Scientist: The target is a PepSY domain-containing protein from Hyphomicrobiales: MSRRILCVLFALACGGAPLTAQAQETPKDIIAAHVRLQGYKCDAPKSARRDAAASRPGEAVWIIACENGSYKVRLIPNMADVIEPF

The starting nanobody, numbered sequentially like the target, is: EVQLVESGGGLVQPGGSLRLSCAASGRTFSIPVMAWYRQAPGKGRELVAGINRGGSTIYADSVKGRFTISRDNAKNTLYLQMNSLRPEDTAVYYCAAEVPRRRRRRGGGRDVSIYWGQGTLVTVSS

Modelled complex:
Amino acid sequence: MSRRILCVLFALACGGAPLTAQAQETPKDIIAAHVRLQGYKCDAPKSARRDAAASRPGEAVWIIACENGSYKVRLIPNMADVIEPF
Amino acid sequence: EVQLVESGGGLVQPGGSLRLSCAASGRTFSIPVMAWYRQAPGKGRELVAGINRGGSTIYADSVKGRFTISRDNAKNTLYLQMNSLRPEDTAVYYCAAEVPRRRRRRGGGRDVSIYWGQGTLVTVSS
Repeated sequence: MSRRILCVLFALACGGAPLTAQAQETPKDIIAAHVRLQGYKCDAPKSARRDAAASRPGEAVWIIACENGSYKVRLIPNMADVIEPF
Repeated sequence: EVQLVESGGGLVQPGGSLRLSCAASGRTFSIPVMAWYRQAPGKGRELVAGINRGGSTIYADSVKGRFTISRDNAKNTLYLQMNSLRPEDTAVYYCAAEVPRRRRRRGGGRDVSIYWGQGTLVTVSS
């Protein structure tokens, strides 16, 4: 049996259940509360998502859309977190 | 009014575990968001983990896989299970809660009251 036949059989066994794309209801109310705790206004949060392109290891970036405006929220270890209105 | 009291801090060796508790009392019905923050000496106060009433959570990347936030809505108590502790986890840990004010109809905006506990010290040292 060639290596390629084994890889196909292994791939079928591993690929039989696609990874579920979790419906990402990012907990926008938690991010909104953090924004408010930092002294910014966040009315009626509509959405929040992690911005993987802006994030670095240990520095998560969230984008939150509030009724009054949007924010980049940077969570920096051992430093006060950074909130950037846009 | 809401009062928050943290407990469970102490001295622990690296690799050890601690469980923090935060008892909420007063007007505690249906607190939407609770969180743990920490502040090391000379550093800013950073978010460690947050949890909403429905049990959804956010963690700082530095604690993911090691710390677990949970809450018991019936007891109005917030927990933080801290495993695989490291010296850099040494800090005062604060419980925080955000509670809507009853004036929710003013100006269309949400007024909230923010409550902080007094903190509990966690020291991770050999």

All structures and binding outcomes here come from computation, not measurement.

What does the first trial, p.Pro32Lys/p.Ile114Trp, do to the binder?

Colleague: Predicted affinity increases, and both replacements are carried forward. In CDR3, Ile114 rests against target Leu37, while the larger tryptophan also reaches Ala33 on the same helix. In CDR1, Pro32 only grazes target Asp29, and lysine finds no lasting partner. Wider hydrophobic coverage probably outweighs the loss of packing between binder Glu98 and target Arg36, though neither replacement is tested alone.

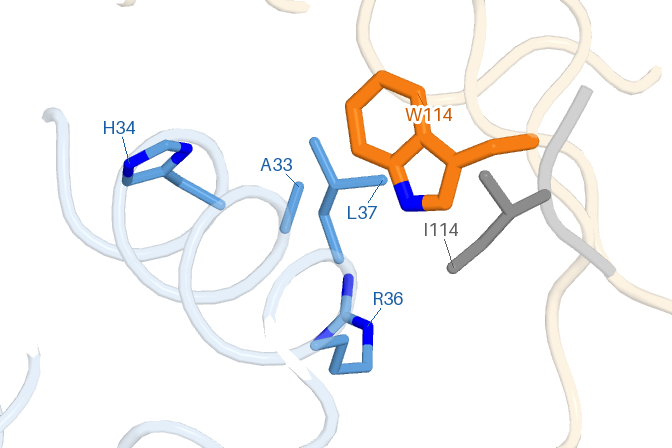
The p.Ile114Trp replacement, with the old side chain gray, the new one orange, and target Ala33, His34, Arg36 and Leu37 blue. In every panel, a dashed line is a polar contact in that particular model; a bond that most other predictions lack is treated as absent in the text.

Scientist: What about p.Ile58His, in CDR2?

Colleague: Predicted affinity decreases sharply, so isoleucine stays. It sits against a hydrophobic patch formed by target Ile30, Ile31 and Trp62. A more polar ring might suit that patch less well in this design, but the variant has no reliable pose to show why.

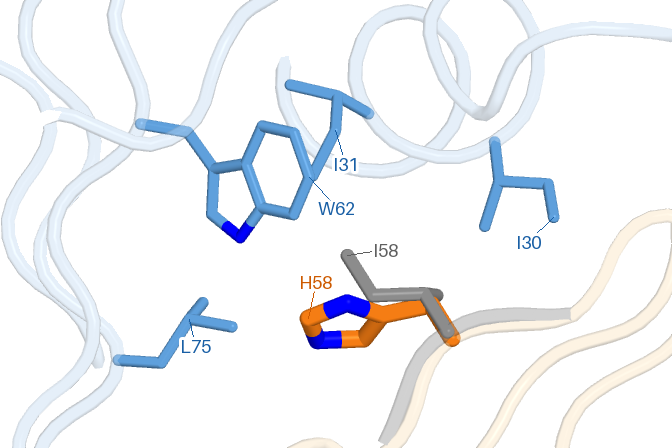
The p.Ile58His variant laid onto the earlier pose, beside target Ile30, Ile31, Trp62 and Leu75.

Scientist: And p.Val112Tyr, in CDR3?

Colleague: This increases predicted affinity and joins the best design so far. Valine hardly reaches target Arg36, whereas tyrosine lies against it, plausibly because an aromatic ring offers arginine a broad surface. Binder Gly44, in the framework, also gains a hydrogen bond between its backbone and that of target Asn78.

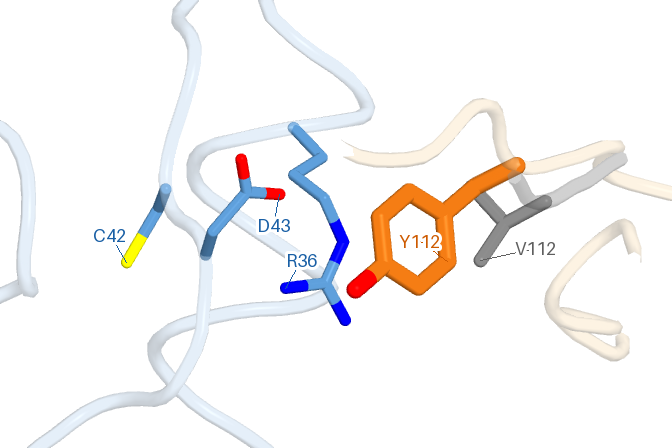
The p.Val112Tyr replacement near target Arg36, Cys42 and Asp43.

Scientist: How does p.Ser56Arg/p.Tyr112Leu fare?

Colleague: There is a large decrease in predicted affinity, and neither is kept. Ser56, in CDR2, lightly brushes target Glu25 and Ile30. Arginine adds bulk and charge there, while leucine removes the ring lying on target Arg36. Either could be responsible, and no dependable pose emerges.

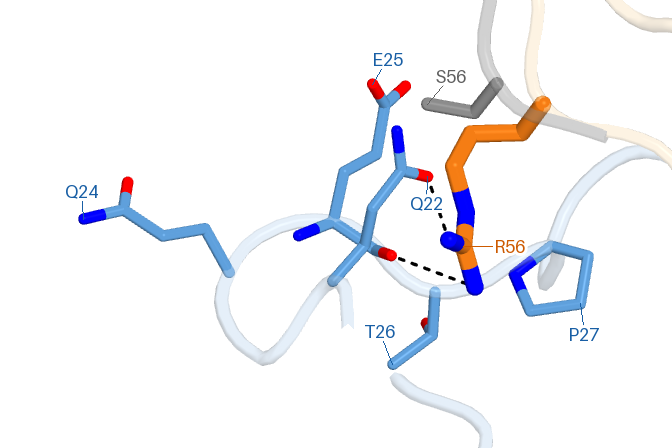
The p.Ser56Arg replacement near target Gln22, Gln24, Glu25, Thr26 and Pro27.

Scientist: What happens with p.Glu98Gln/p.Gly108Ala, both in CDR3?

Colleague: Predicted affinity decreases greatly, so both are dropped. Glu98 touches target Ala33 and forms a salt bridge with Arg36, while Gly108 has no steady contact. Neutral glutamine cannot form that bridge, which is a likely cost, but the pose is uncertain and alanine could also constrain the loop.

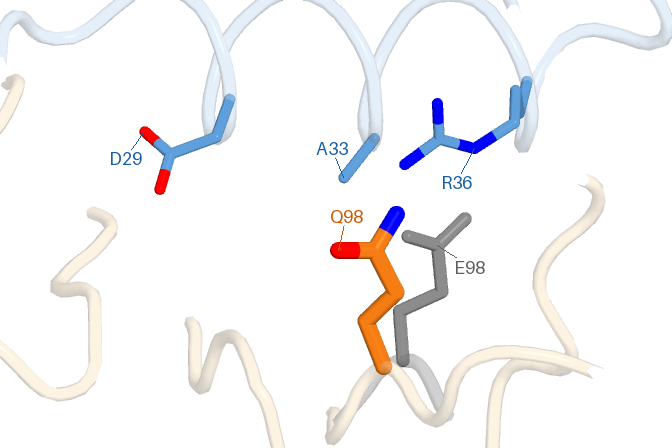
The p.Glu98Gln replacement laid onto the earlier pose, with target Asp29, Ala33 and Arg36.

Scientist: What does p.Ile58His do on the best design so far?

Colleague: This time predicted affinity increases greatly, and histidine is kept. It preserves isoleucine's contacts with target Ile30, Ile31 and Trp62, and adds packing and a hydrogen bond to Thr26. Binder Lys64 also no longer sits near the like-charged target Arg50. Only Tyr112 distinguishes this variant from the earlier histidine one, so perhaps it steadies a pose that histidine can exploit. A replacement's effect can depend on the rest of the binder.

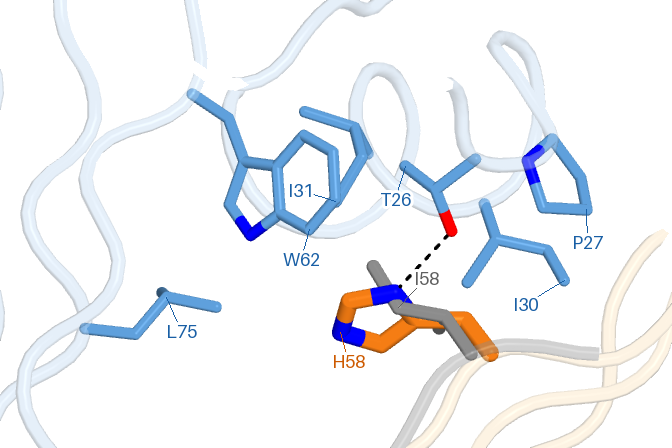
The p.Ile58His replacement among target Thr26, Pro27, Ile30, Ile31, Trp62 and Leu75.

Scientist: And p.His58Phe?

Colleague: Predicted affinity decreases, so histidine remains. Phenylalanine covers the same hydrophobic patch and reaches target Pro27 and Leu75, but loses Thr26. Binder Ser56 also leaves target Pro27, while binder Tyr112 gains a hydrogen bond to target Asp43. The polar link to Thr26 seems worth more than extra hydrophobic contact.

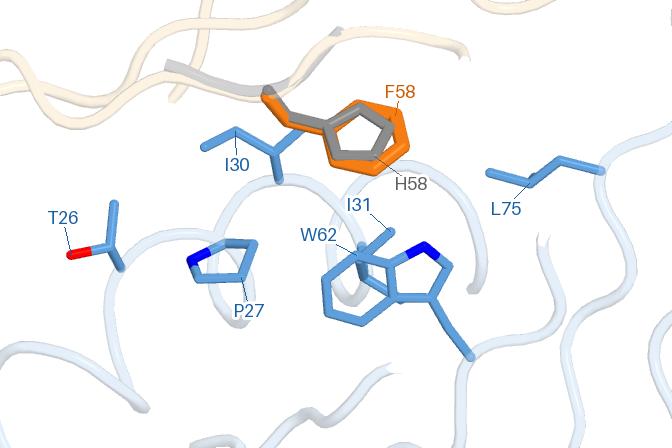
The p.His58Phe replacement among target Thr26, Pro27, Ile30, Ile31, Trp62 and Leu75.

Scientist: What comes of p.Glu98Leu?

Colleague: A steep decrease in predicted affinity, and it is set aside. The binder cannot be placed reliably. Leucine could plausibly still touch target Ala33, but cannot pair with Arg36, so this single replacement suggests that glutamate's charge matters.

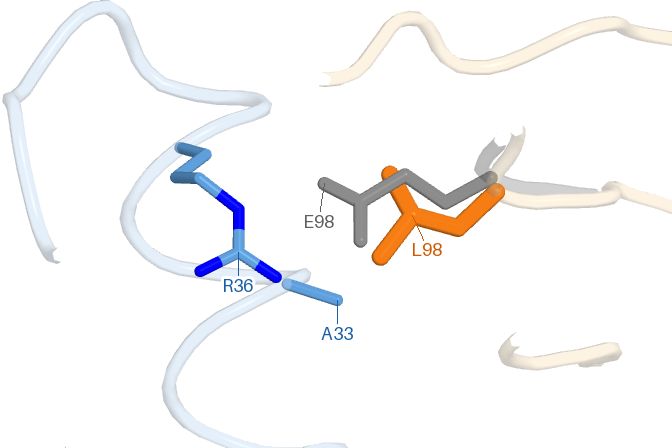
The p.Glu98Leu variant laid onto the earlier pose, with target Ala33 and Arg36.

Scientist: How about p.Ser56Asp/p.Glu98Arg?

Colleague: Predicted affinity decreases sharply, and neither is retained. Aspartate brings a charge to where serine meets target Pro27, and arginine would face target Arg36 with a like charge. Repulsion is a reasonable guess, but there is no trustworthy pose, and the two effects cannot be separated.

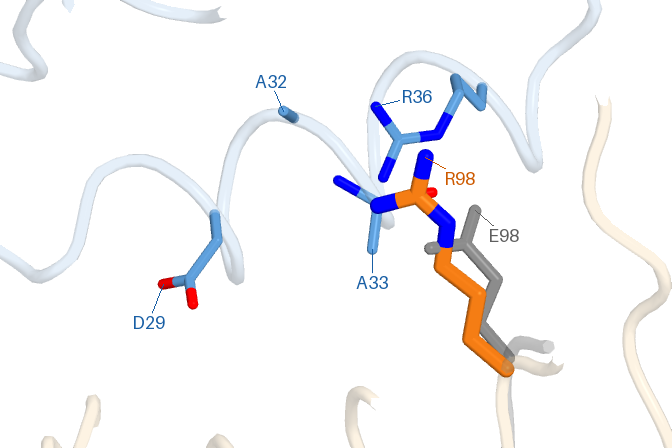
The p.Glu98Arg replacement laid onto the earlier pose, with target Asp29, Ala32, Ala33 and Arg36.

Scientist: And p.Gly109Ala, in CDR3?

Colleague: Predicted affinity is essentially unchanged, so glycine stays. Both residues merely skim target Lys41 and Asp43, suggesting that a methyl group matters little here. Binder Tyr112 gains a hydrogen bond to Asp43 without evident benefit.

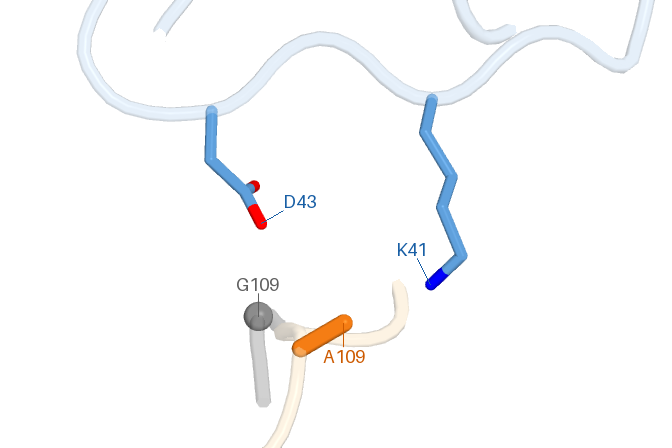
The p.Gly109Ala replacement beside target Lys41 and Asp43.

Scientist: What does p.Glu98Asp/p.Arg104Asp do?

Colleague: It greatly decreases predicted affinity and is dropped. Yet Asp98 keeps both the contact with target Ala33 and the bridge to Arg36, and CDR3 position 104 has no stable target contact before or after. Binder Lys64 returns near target Arg50, and binder Tyr112 meets target Asp43. These contacts do not readily explain so large a loss.

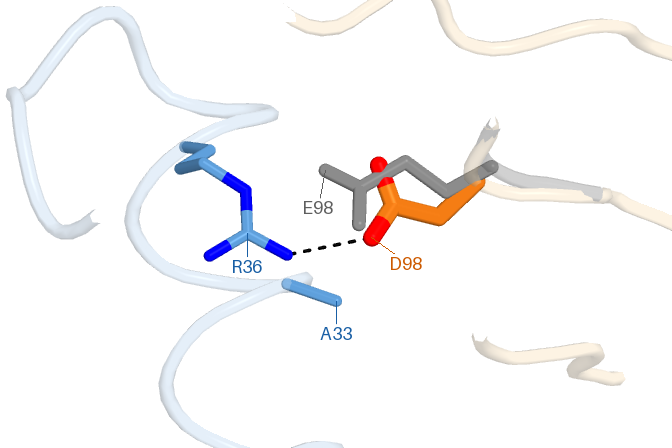
The p.Glu98Asp replacement beside target Ala33 and Arg36.

Scientist: What about p.Asn52Lys, in CDR2?

Colleague: Predicted affinity decreases, and asparagine stays. Lysine trades a hydrogen bond with target Asp29 for a salt bridge, and binder Tyr112 bonds to target Asp43. However, binder His58 loses target Thr26 and touches Pro27, which binder Ser56 leaves. The longer side chain may disturb its neighbours more than its charge helps.

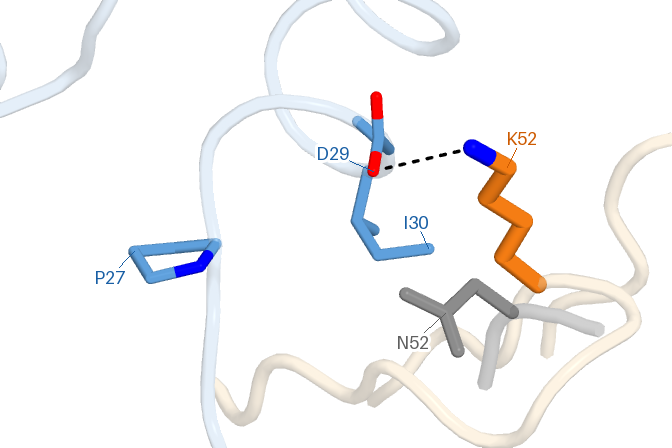
The p.Asn52Lys replacement near target Pro27, Asp29 and Ile30.

Scientist: And p.Ser56Ile/p.Tyr112Phe?

Colleague: The decrease in predicted affinity is large, so neither is kept. The binder shifts: position 56 leaves target Pro27 to graze Leu37, and position 112 moves from target Arg36 to Gln38. Binder Glu46 and His58 lose their hydrogen bonds to target Asn78 and Thr26, respectively, and binder Asn52 no longer rests on target Asp29.

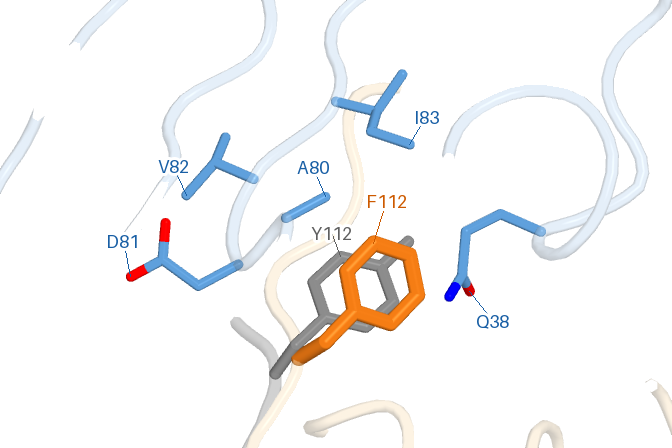
The p.Tyr112Phe replacement, with the old binder laid onto the new pose, near target Gln38, Ala80, Asp81, Val82 and Ile83.

Scientist: What does p.Ser56Ile do alone?

Colleague: Predicted affinity again decreases greatly, and serine stays. The pose shifts, isoleucine ends up brushing target Leu37, and the same contacts of binder Glu46, Asn52 and His58 disappear. This replacement is therefore enough without Phe112, perhaps because a bulky, branched side chain fits poorly beside target Pro27.

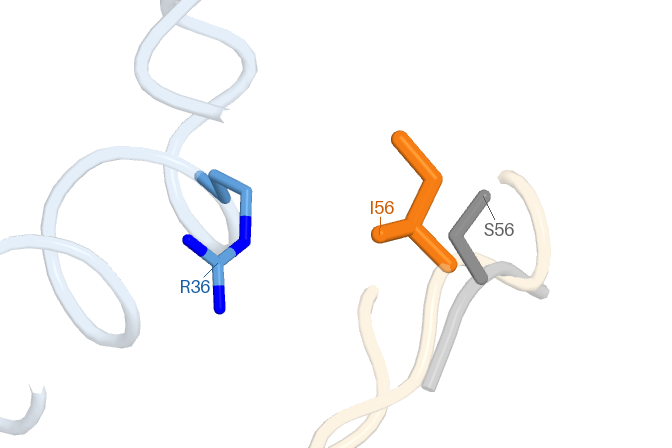
The p.Ser56Ile replacement, with the old binder laid onto the new pose and target Arg36 drawn.

Scientist: How does p.Gly50Val fare, in CDR2?

Colleague: It decreases predicted affinity sharply and is discarded. Glycine just reaches target Ile30. There may be no room for a side chain, although without a credible pose that remains an inference.

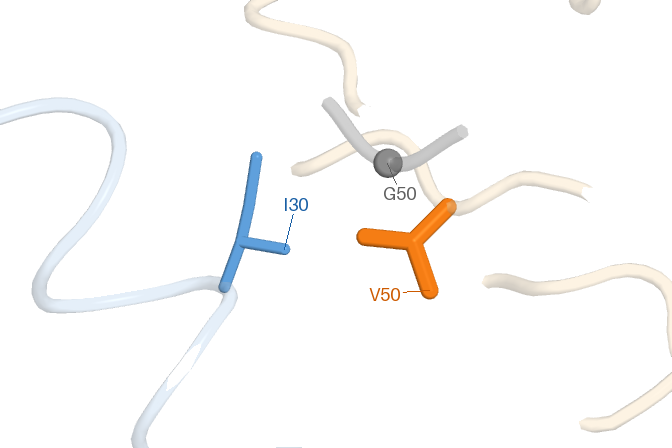
The p.Gly50Val replacement beside target Ile30.

Scientist: And p.His58Phe/p.Glu98Thr?

Colleague: Predicted affinity decreases greatly, and both are rejected. No reliable pose forms. The new side chains cannot reproduce the hydrogen bond to target Thr26 or the salt bridge to target Arg36, so both may contribute.

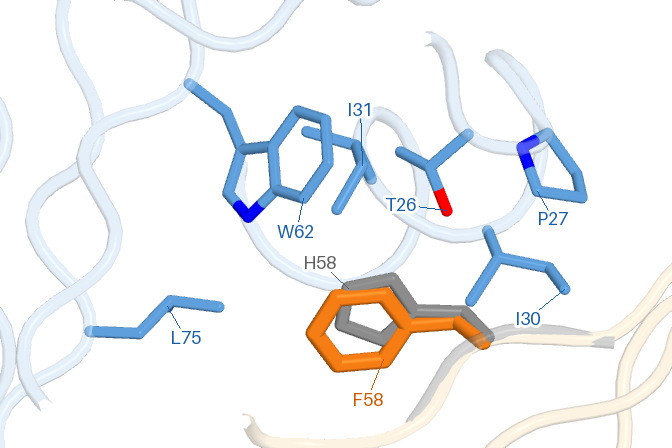
The p.His58Phe replacement laid onto the earlier pose, among target Thr26, Pro27, Ile30, Ile31, Trp62 and Leu75.

Scientist: Which design ranks highest overall?

Colleague: The one carrying p.Pro32Lys/p.Ile58His/p.Val112Tyr/p.Ile114Trp, with predicted affinity far above the start: EVQLVESGGGLVQPGGSLRLSCAASGRTFSIKVMAWYRQAPGKGRELVAGINRGGSTHYADSVKGRFTISRDNAKNTLYLQMNSLRPEDTAVYYCAAEVPRRRRRRGGGRDYSWYWGQGTLVTVSS

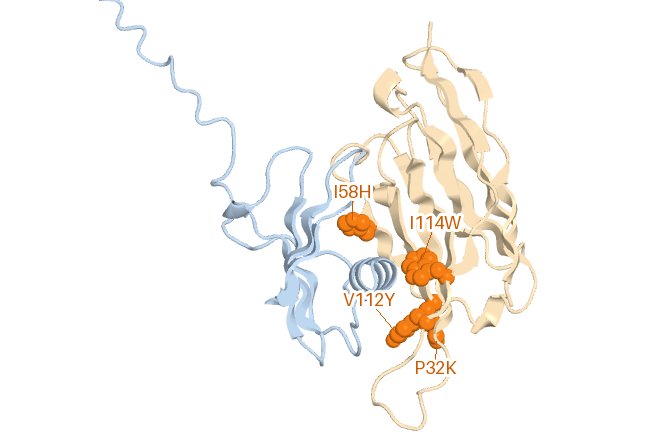
The final complex, with the target pale blue, the binder pale orange, and side chains that differ from the start as orange spheres.

Scientist: What does this target want from a binder?

Colleague: The predictions favor hydrophobic coverage of its helix, with well-placed polar partners alongside. Binder Val33, Tyr37, Leu47, Trp114 and Trp116 cover target Ile30, Ala33, His34 and Leu37. In the framework, Gly44 and Glu46 bond to the backbone of target Asn78, and Asp61 pairs with target Arg50.

Target Arg36 is best served by glutamate at binder position 98 and tyrosine at 112. With that tyrosine present, histidine is favored at 58, where it combines packing with a hydrogen bond to target Thr26. The predictions also favor keeping binder Gly50, Asn52 and Ser56. They argue against enlarging those residues, removing the negative charge at 98, or giving up the Thr26 bond for more hydrophobic contact or a new salt bridge.